Side-chain changes in a minibinder against a Nocardia DUF3806 domain-containing protein

Our target is a DUF3806 domain-containing protein from Nocardia: MNPRLQYRDWPGEAEGRLEWLRADLSDDIPLDFRDGTTLNELEAEVLRRFGEVAALDAPEVGPFVAGVATYLGELLIRRTGARWSWPVQPAAGDPPTLMLTADFDFEVVSPWDIIAAAVRDRTGTAFTAFVRRWDPVEQAAD

We start from this 74-residue minibinder: STTVRVSVSGAISEEVRRRIQALARRFLRDNPEFYRDLLEALAASSSGVGFAHGEVTDPETGKQYLVEYELRPD

Structure prediction before any mutation:
Amino acid sequence: MNPRLQYRDWPGEAEGRLEWLRADLSDDIPLDFRDGTTLNELEAEVLRRFGEVAALDAPEVGPFVAGVATYLGELLIRRTGARWSWPVQPAAGDPPTLMLTADFDFEVVSPWDIIAAAVRDRTGTAFTAFVRRWDPVEQAAD
Amino acid sequence: STTVRVSVSGAISEEVRRRIQALARRFLRDNPEFYRDLLEALAASSSGVGFAHGEVTDPETGKQYLVEYELRPD
């Protein structure tokens, strides 16, 4: 299968990937989009399934990993207005990443790199740190 | 037909911006298979807009710039 063809309508199919992931997860991990949801519980499940970063590349775990990447990305989109974007010079099979457009600049953010970092570092708090990086600090200073 | 808008990240002079935009557009022209894949993704998109990104090096200074490509049908 051509990996680029696998992800042709990545943003349009996000809900389907999330529905698949919700069905694969425990009811204790609802994957809603409210602040303070179960990100640490989701990360713990990722760490239980994957002992090392290389395991993330196995074809049979593709739907799970894509679902987690979708969830993290959709959280960021809702907090910041980011959008899915394709790297111009992808390695074969590279999926789309997020483009943050904030103020007068923009930044590329890859949920796939966040998942890999979580598995590599095994702190249990990588997903929370990822989401909180874009907390509105000025408003939180009330 | 399809419109391609190129944006360059950062506070830069108009001269640098134009140079980096031209290099980015040349990349798309020189890589027709990639451009075709983006057009196919746009055609399949429910939003009707496609986004891509990359880095372009300014040959005058050696500095790298993040660019965004926005593809819209029109």

Every structure and binding outcome here is a model's prediction, and none has been measured.

1. The binder bearing Phe51→Gln is predicted to underperform the starting design, our first template. Phe51, on the binder's second strand, lies against the target's Arg83 and Ser85 and pairs backbone to backbone with its Trp86. With glutamine, the model cannot place the binder reliably, so we can only infer that a flexible polar side chain is a poor substitute for the ring.

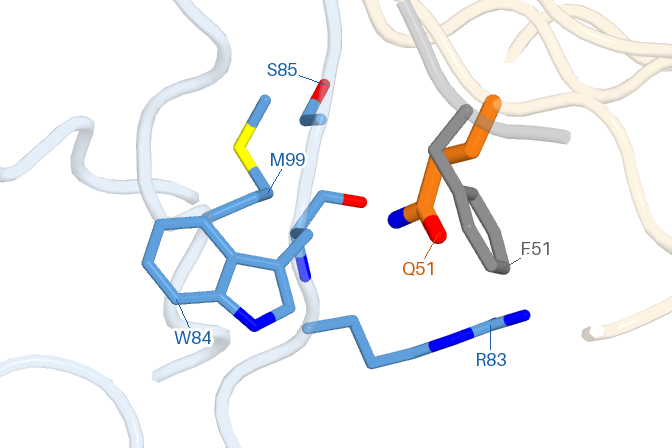
Phe51→Gln, with the old side chain in gray, the new one in orange, and the target's Arg83, Trp84, Ser85 and Met99 in blue. Each close-up shows one of several predicted models, with close polar atoms joined by dashes; the text follows the consensus of the predictions, so the two can differ.

2. The variant Gly50→Leu gives a large gain in predicted affinity and becomes the template. Glycine, also on the second strand, has no lasting contact with the target, whereas leucine rests on the target's Trp86. Binder Ala41 takes over from Leu38 against that ring, and binder Phe34 and Ser46 reach the target's Arg4 and Asp9, respectively. Covering the tryptophan with a nonpolar side chain probably explains much of the gain.

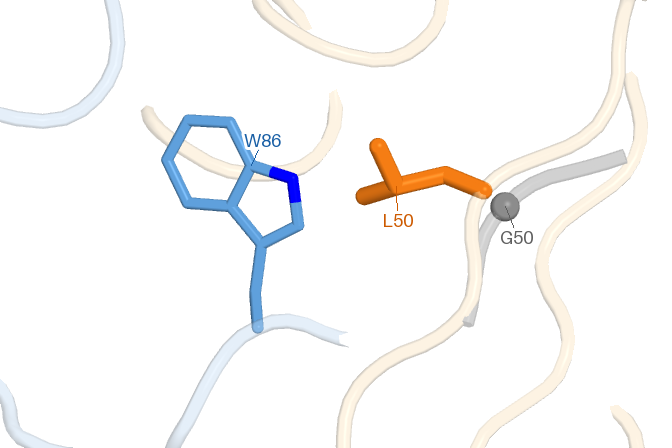
Gly50→Leu beside the target's Trp86.

3. With Ala41→Ile, the modelled complex seems about as tightly bound, so we keep alanine. On the binder's second helix, alanine touches only the target's Trp86, while isoleucine also reaches its Arg4, Leu5 and Arg8. Notice that the wider contact brings no evident benefit.

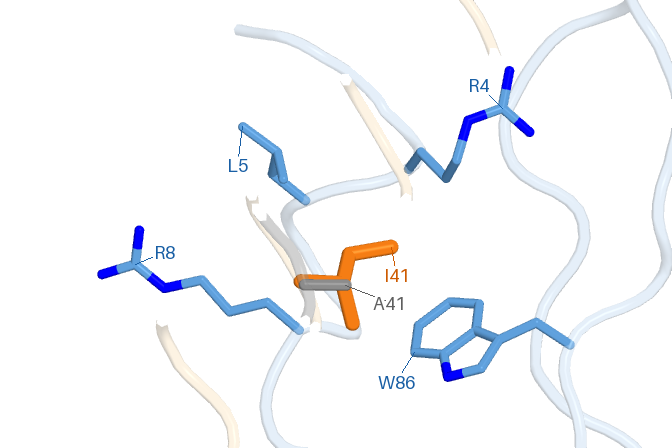
Ala41→Ile among the target's Arg4, Leu5, Arg8 and Trp86.

4. The predicted outcome of His53→Met is a large loss of binding. This second-strand histidine hydrogen-bonds to the target's Ser85, pairs with the backbone of its Trp86 and Val88, and nestles against its Pro87, Met99 and Val108. Methionine yields no trustworthy model of the complex. The site likely needs a compact ring that can both pack and hydrogen-bond, so histidine stays.

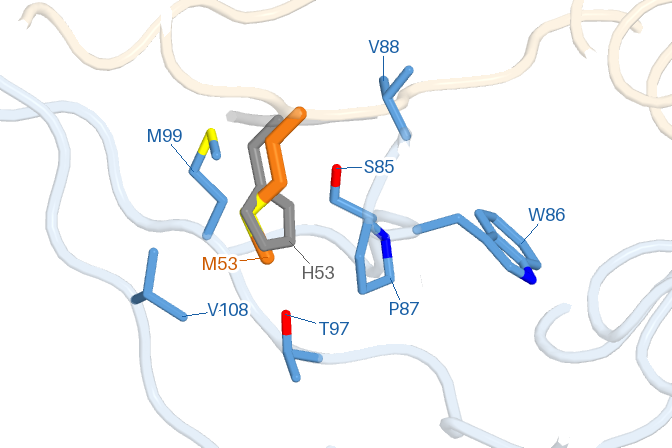
His53→Met with the target's Ser85 through Val88, Thr97, Met99 and Val108.

5. Grafting Phe51→Gly onto the template greatly loosens its predicted grip. The backbone bond to the target's Trp86 survives, but the packing against its Arg83 and Ser85 disappears. New contacts, including a salt bridge from binder Glu70 to target Arg83, do not compensate. This suggests that strand pairing needs side-chain packing to support it.

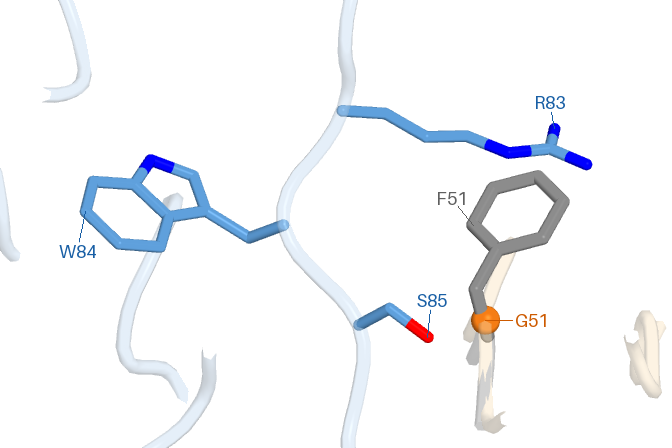
Phe51→Gly beside the target's Arg83, Trp84 and Ser85.

6. The binder bearing Ala41→Leu is predicted to outperform the template, and we carry it forward. Leucine keeps alanine's contact with the target's Trp86 and extends to its Arg4 and Leu5. Isoleucine reaches these residues too, so the contacts alone do not explain the difference. Perhaps leucine, branching farther from the backbone, sits more comfortably in the helix.

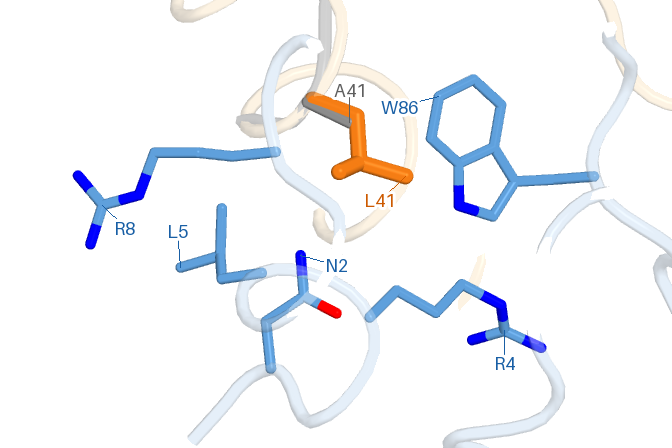
Ala41→Leu among the target's Asn2, Arg4, Leu5, Arg8 and Trp86.

7. The variant Ala52→Leu comes out level in predicted affinity and is set aside. On the second strand, alanine already meets the target's Trp86, and leucine adds its Val88. There appears to be room for a larger nonpolar group here, but little reward for one.

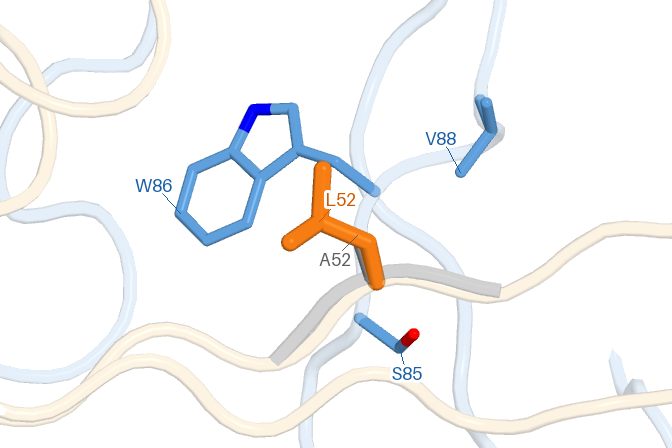
Ala52→Leu near the target's Ser85, Trp86 and Val88.

8. With Phe51→Tyr, the computed complex seems just as tightly bound, and phenylalanine remains. Tyrosine preserves both the packing on the target's Arg83 and Ser85 and the backbone bond to its Trp86. Taken with glutamine and glycine, this points to the aromatic ring as the useful feature.

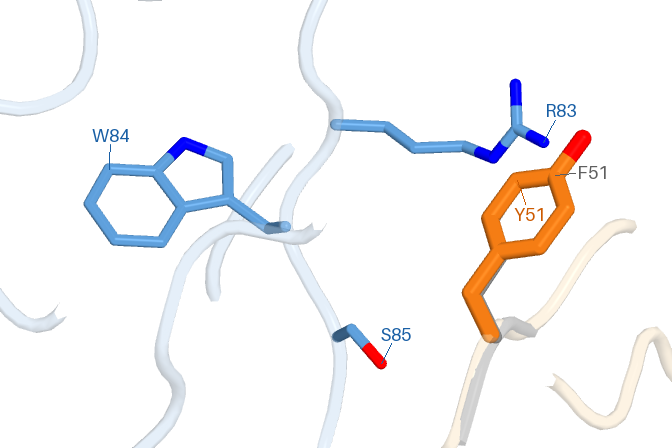
Phe51→Tyr alongside the target's Arg83, Trp84 and Ser85.

9. The expected result of Leu50→Arg is a large loss of binding. Leucine sits against the target's Trp86, whereas arginine only grazes it, and the salt bridge from binder Asp37 to target Arg4 also goes. Some contacts form elsewhere, but trading the tryptophan's nonpolar cover for a charged group seems to cost far more. We keep leucine.

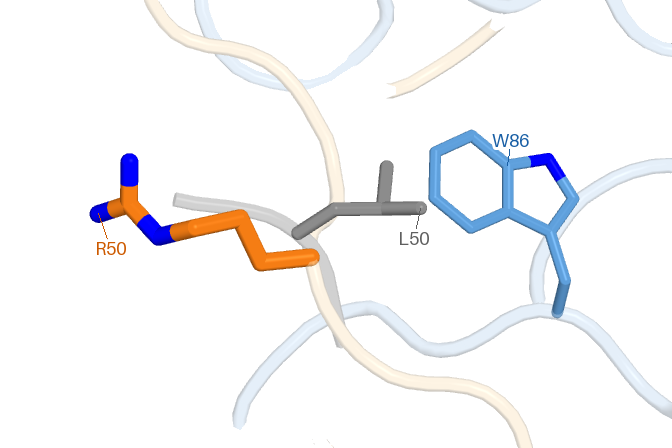
Leu50→Arg with the target's Trp86.

10. Putting Ala11→Ser into the template leaves its predicted grip unchanged. Alanine, in a binder loop, leans on the target's Phe104, while the more polar serine hardly meets it. That small contact apparently contributes little, and the template stands.

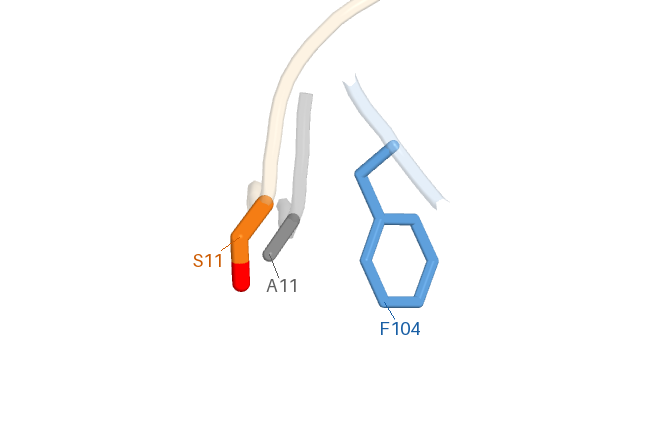
Ala11→Ser near the target's Phe104.

11. The binder bearing Val8→Ile is predicted to perform like the template, so valine stays. Both side chains, on the first strand, merely brush the target's Phe106. The extra carbon finds nothing new to hold.

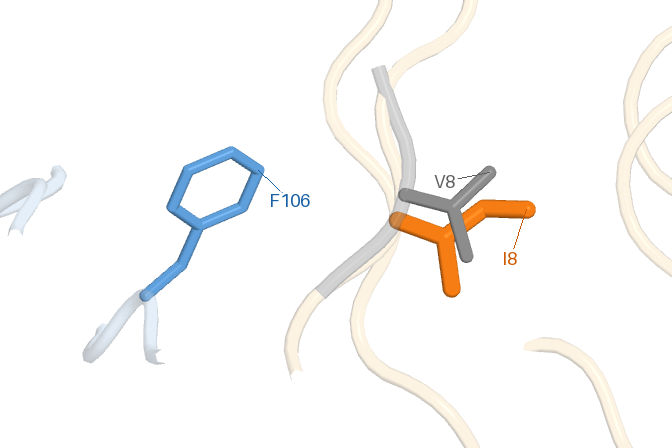
Val8→Ile near the target's Phe106.

12. For the variant Glu68→Met, predicted affinity is about the same, and we retain glutamate. On the third strand, glutamate forms a salt bridge with the target's Arg83. Methionine gives that up and lies against the target's Thr101 and Phe106, so the new packing may offset the lost charge pair.

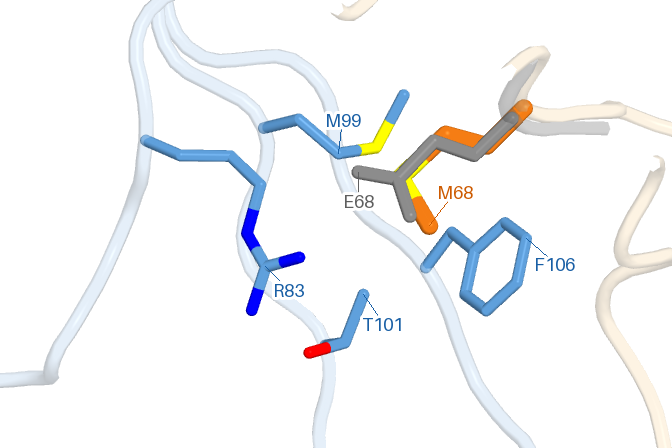
Glu68→Met among the target's Arg83, Met99, Thr101 and Phe106.

13. With Glu68→Lys, the modelled complex again seems as tightly bound, and the template is unchanged. Lysine loses the bridge to the target's Arg83 and settles against its Met99 and Phe106, presumably using its hydrocarbon stem. Since even reversing the charge is tolerated, the salt bridge looks dispensable.

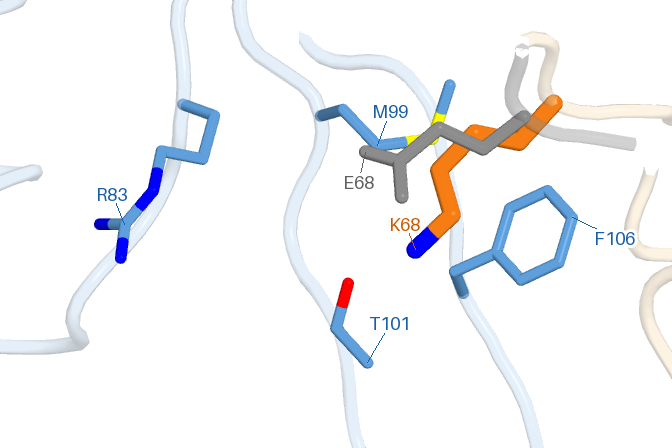
Glu68→Lys with the target's Arg83, Met99, Thr101 and Phe106.

14. The computed outcome of Phe51→Pro is a large loss of binding. Proline still touches the target's Ser85 and keeps a backbone bond to its Trp86, but no longer covers its Arg83. Farther away, binder Ser7 and Ser9 lose contacts with the target loop carrying Phe104 and Phe106. The missing aromatic ring probably matters, and proline may also distort the strand.

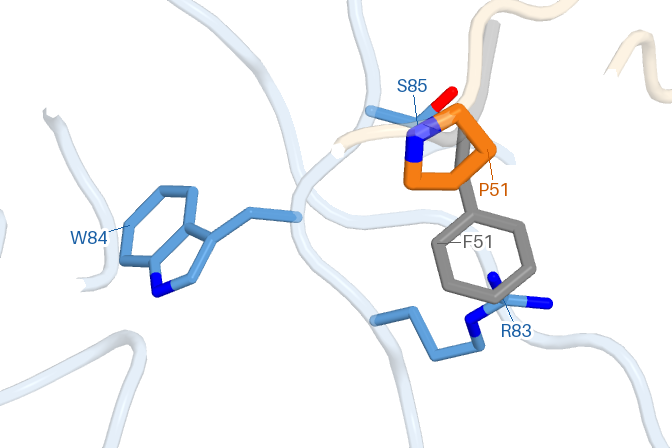
Phe51→Pro beside the target's Arg83, Trp84 and Ser85.

15. Grafting Asp37→Glu onto the template leaves its expected grip much as it is. From the second helix, either acid forms a salt bridge with the target's Arg4 and a hydrogen bond with its Asn2. The longer side chain does similar work, and we stay with aspartate.

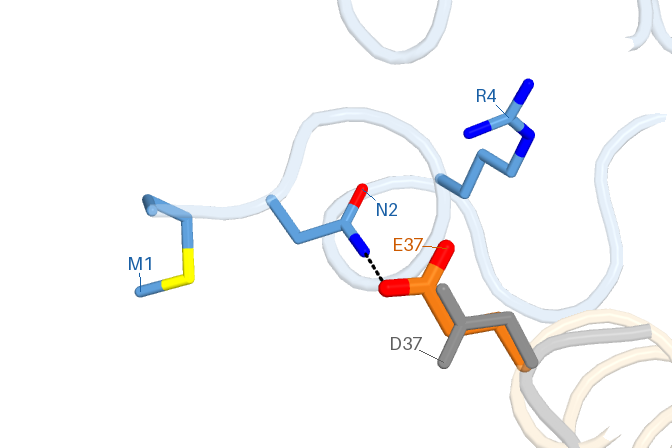
Asp37→Glu near the target's Met1, Asn2 and Arg4.

16. The binder bearing Ser7→Phe is predicted to match the template and is not carried forward. Serine, on the first strand, already touches the target's Phe106, as does phenylalanine. Two aromatic rings can pack well together, but we see no advantage here.

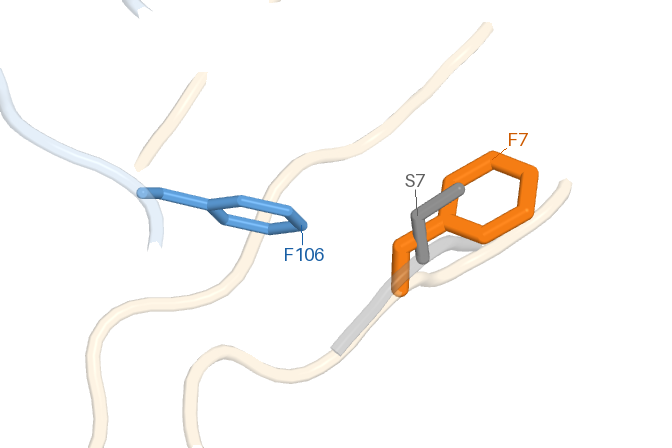
Ser7→Phe beside the target's Phe106.

17. The variant Phe34→Tyr brings a gain in predicted affinity and becomes the template. Phenylalanine, on the second helix, contacts the target's Arg4 and Val88. Tyrosine instead lies against the target's Gln89 and hydrogen-bonds to it, while binder Asp37 loses its salt bridge to target Arg4. A hydroxyl suits glutamine's amide, which plausibly accounts for the gain.

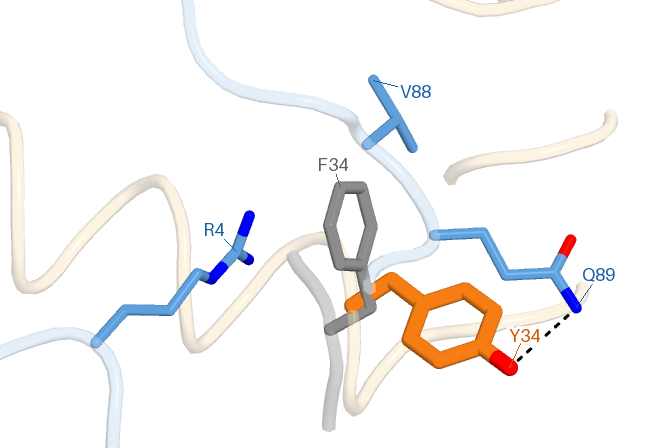
Phe34→Tyr among the target's Arg4, Val88 and Gln89.

18. With Ser7→Leu, the predicted complex seems no more or less tightly bound, so serine remains. Leucine meets the same target residue, Phe106, while binder Ser9 and Glu40 lose hydrogen bonds to the target. As with phenylalanine, nonpolar bulk here offers no net benefit.

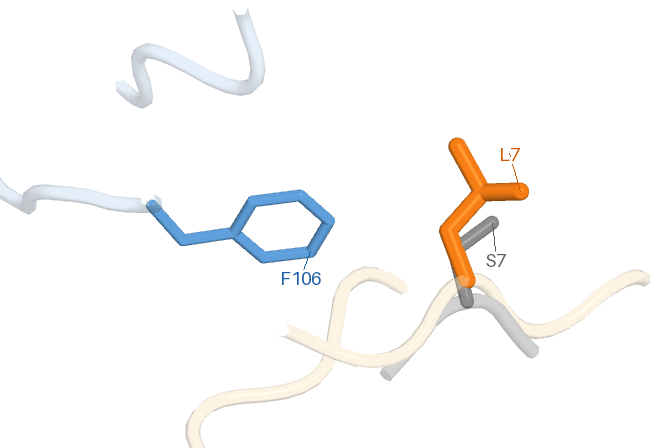
Ser7→Leu with the target's Phe106.

19. The modelled outcome of Ser45→Ala is no real change in binding, and we keep serine. In this binder loop, either residue only skims the target's Asp9, so the hydroxyl seems to add little.

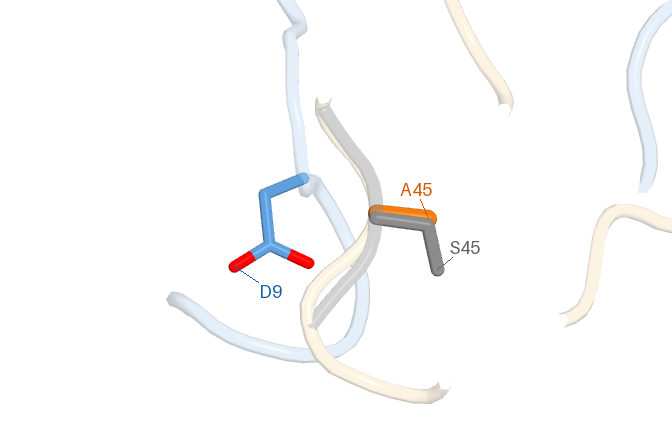
Ser45→Ala near the target's Asp9.

Our best design overall carries Gly50→Leu, Ala41→Leu and Phe34→Tyr. It is predicted to bind far better than the start, and its interface is modelled with confidence.

Here is its sequence: STTVRVSVSGAISEEVRRRIQALARRFLRDNPEYYRDLLELLAASSSGVLFAHGEVTDPETGKQYLVEYELRPD

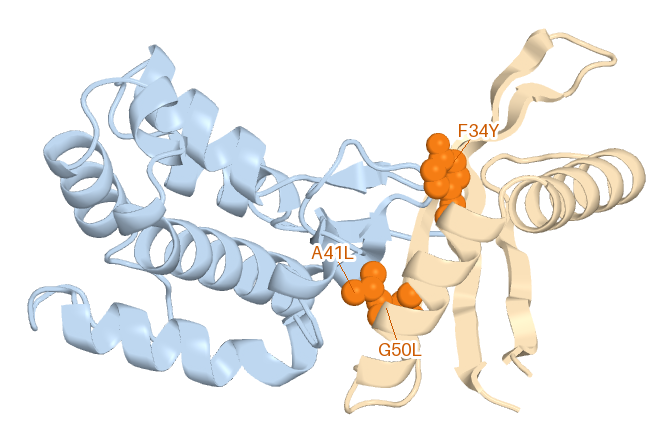
The whole final complex, with the target in pale blue, the binder in pale orange, and the side chains that differ from the start as orange spheres.

So what does this target want? The predictions favor a binder strand that pairs with the target's backbone at Trp86 and Val88, supported by well-matched side chains. On the binder, that means leucine at 50 to cover the target's Trp86, an aromatic ring at 51 across its Arg83 and Ser85, and histidine at 53 to pack and hydrogen-bond at its Ser85. From the binder's second helix, they favor leucine at 41 against the target's Arg4 and Trp86, and tyrosine at 34 to engage its Gln89.

They argue against arginine or glycine at binder position 50, glutamine, glycine or proline at 51, and methionine at 53. Binder positions 7, 8, 11, 37, 45, 52 and 68 tolerate the changes tried without improving, so an added contact alone is no promise of tighter predicted binding.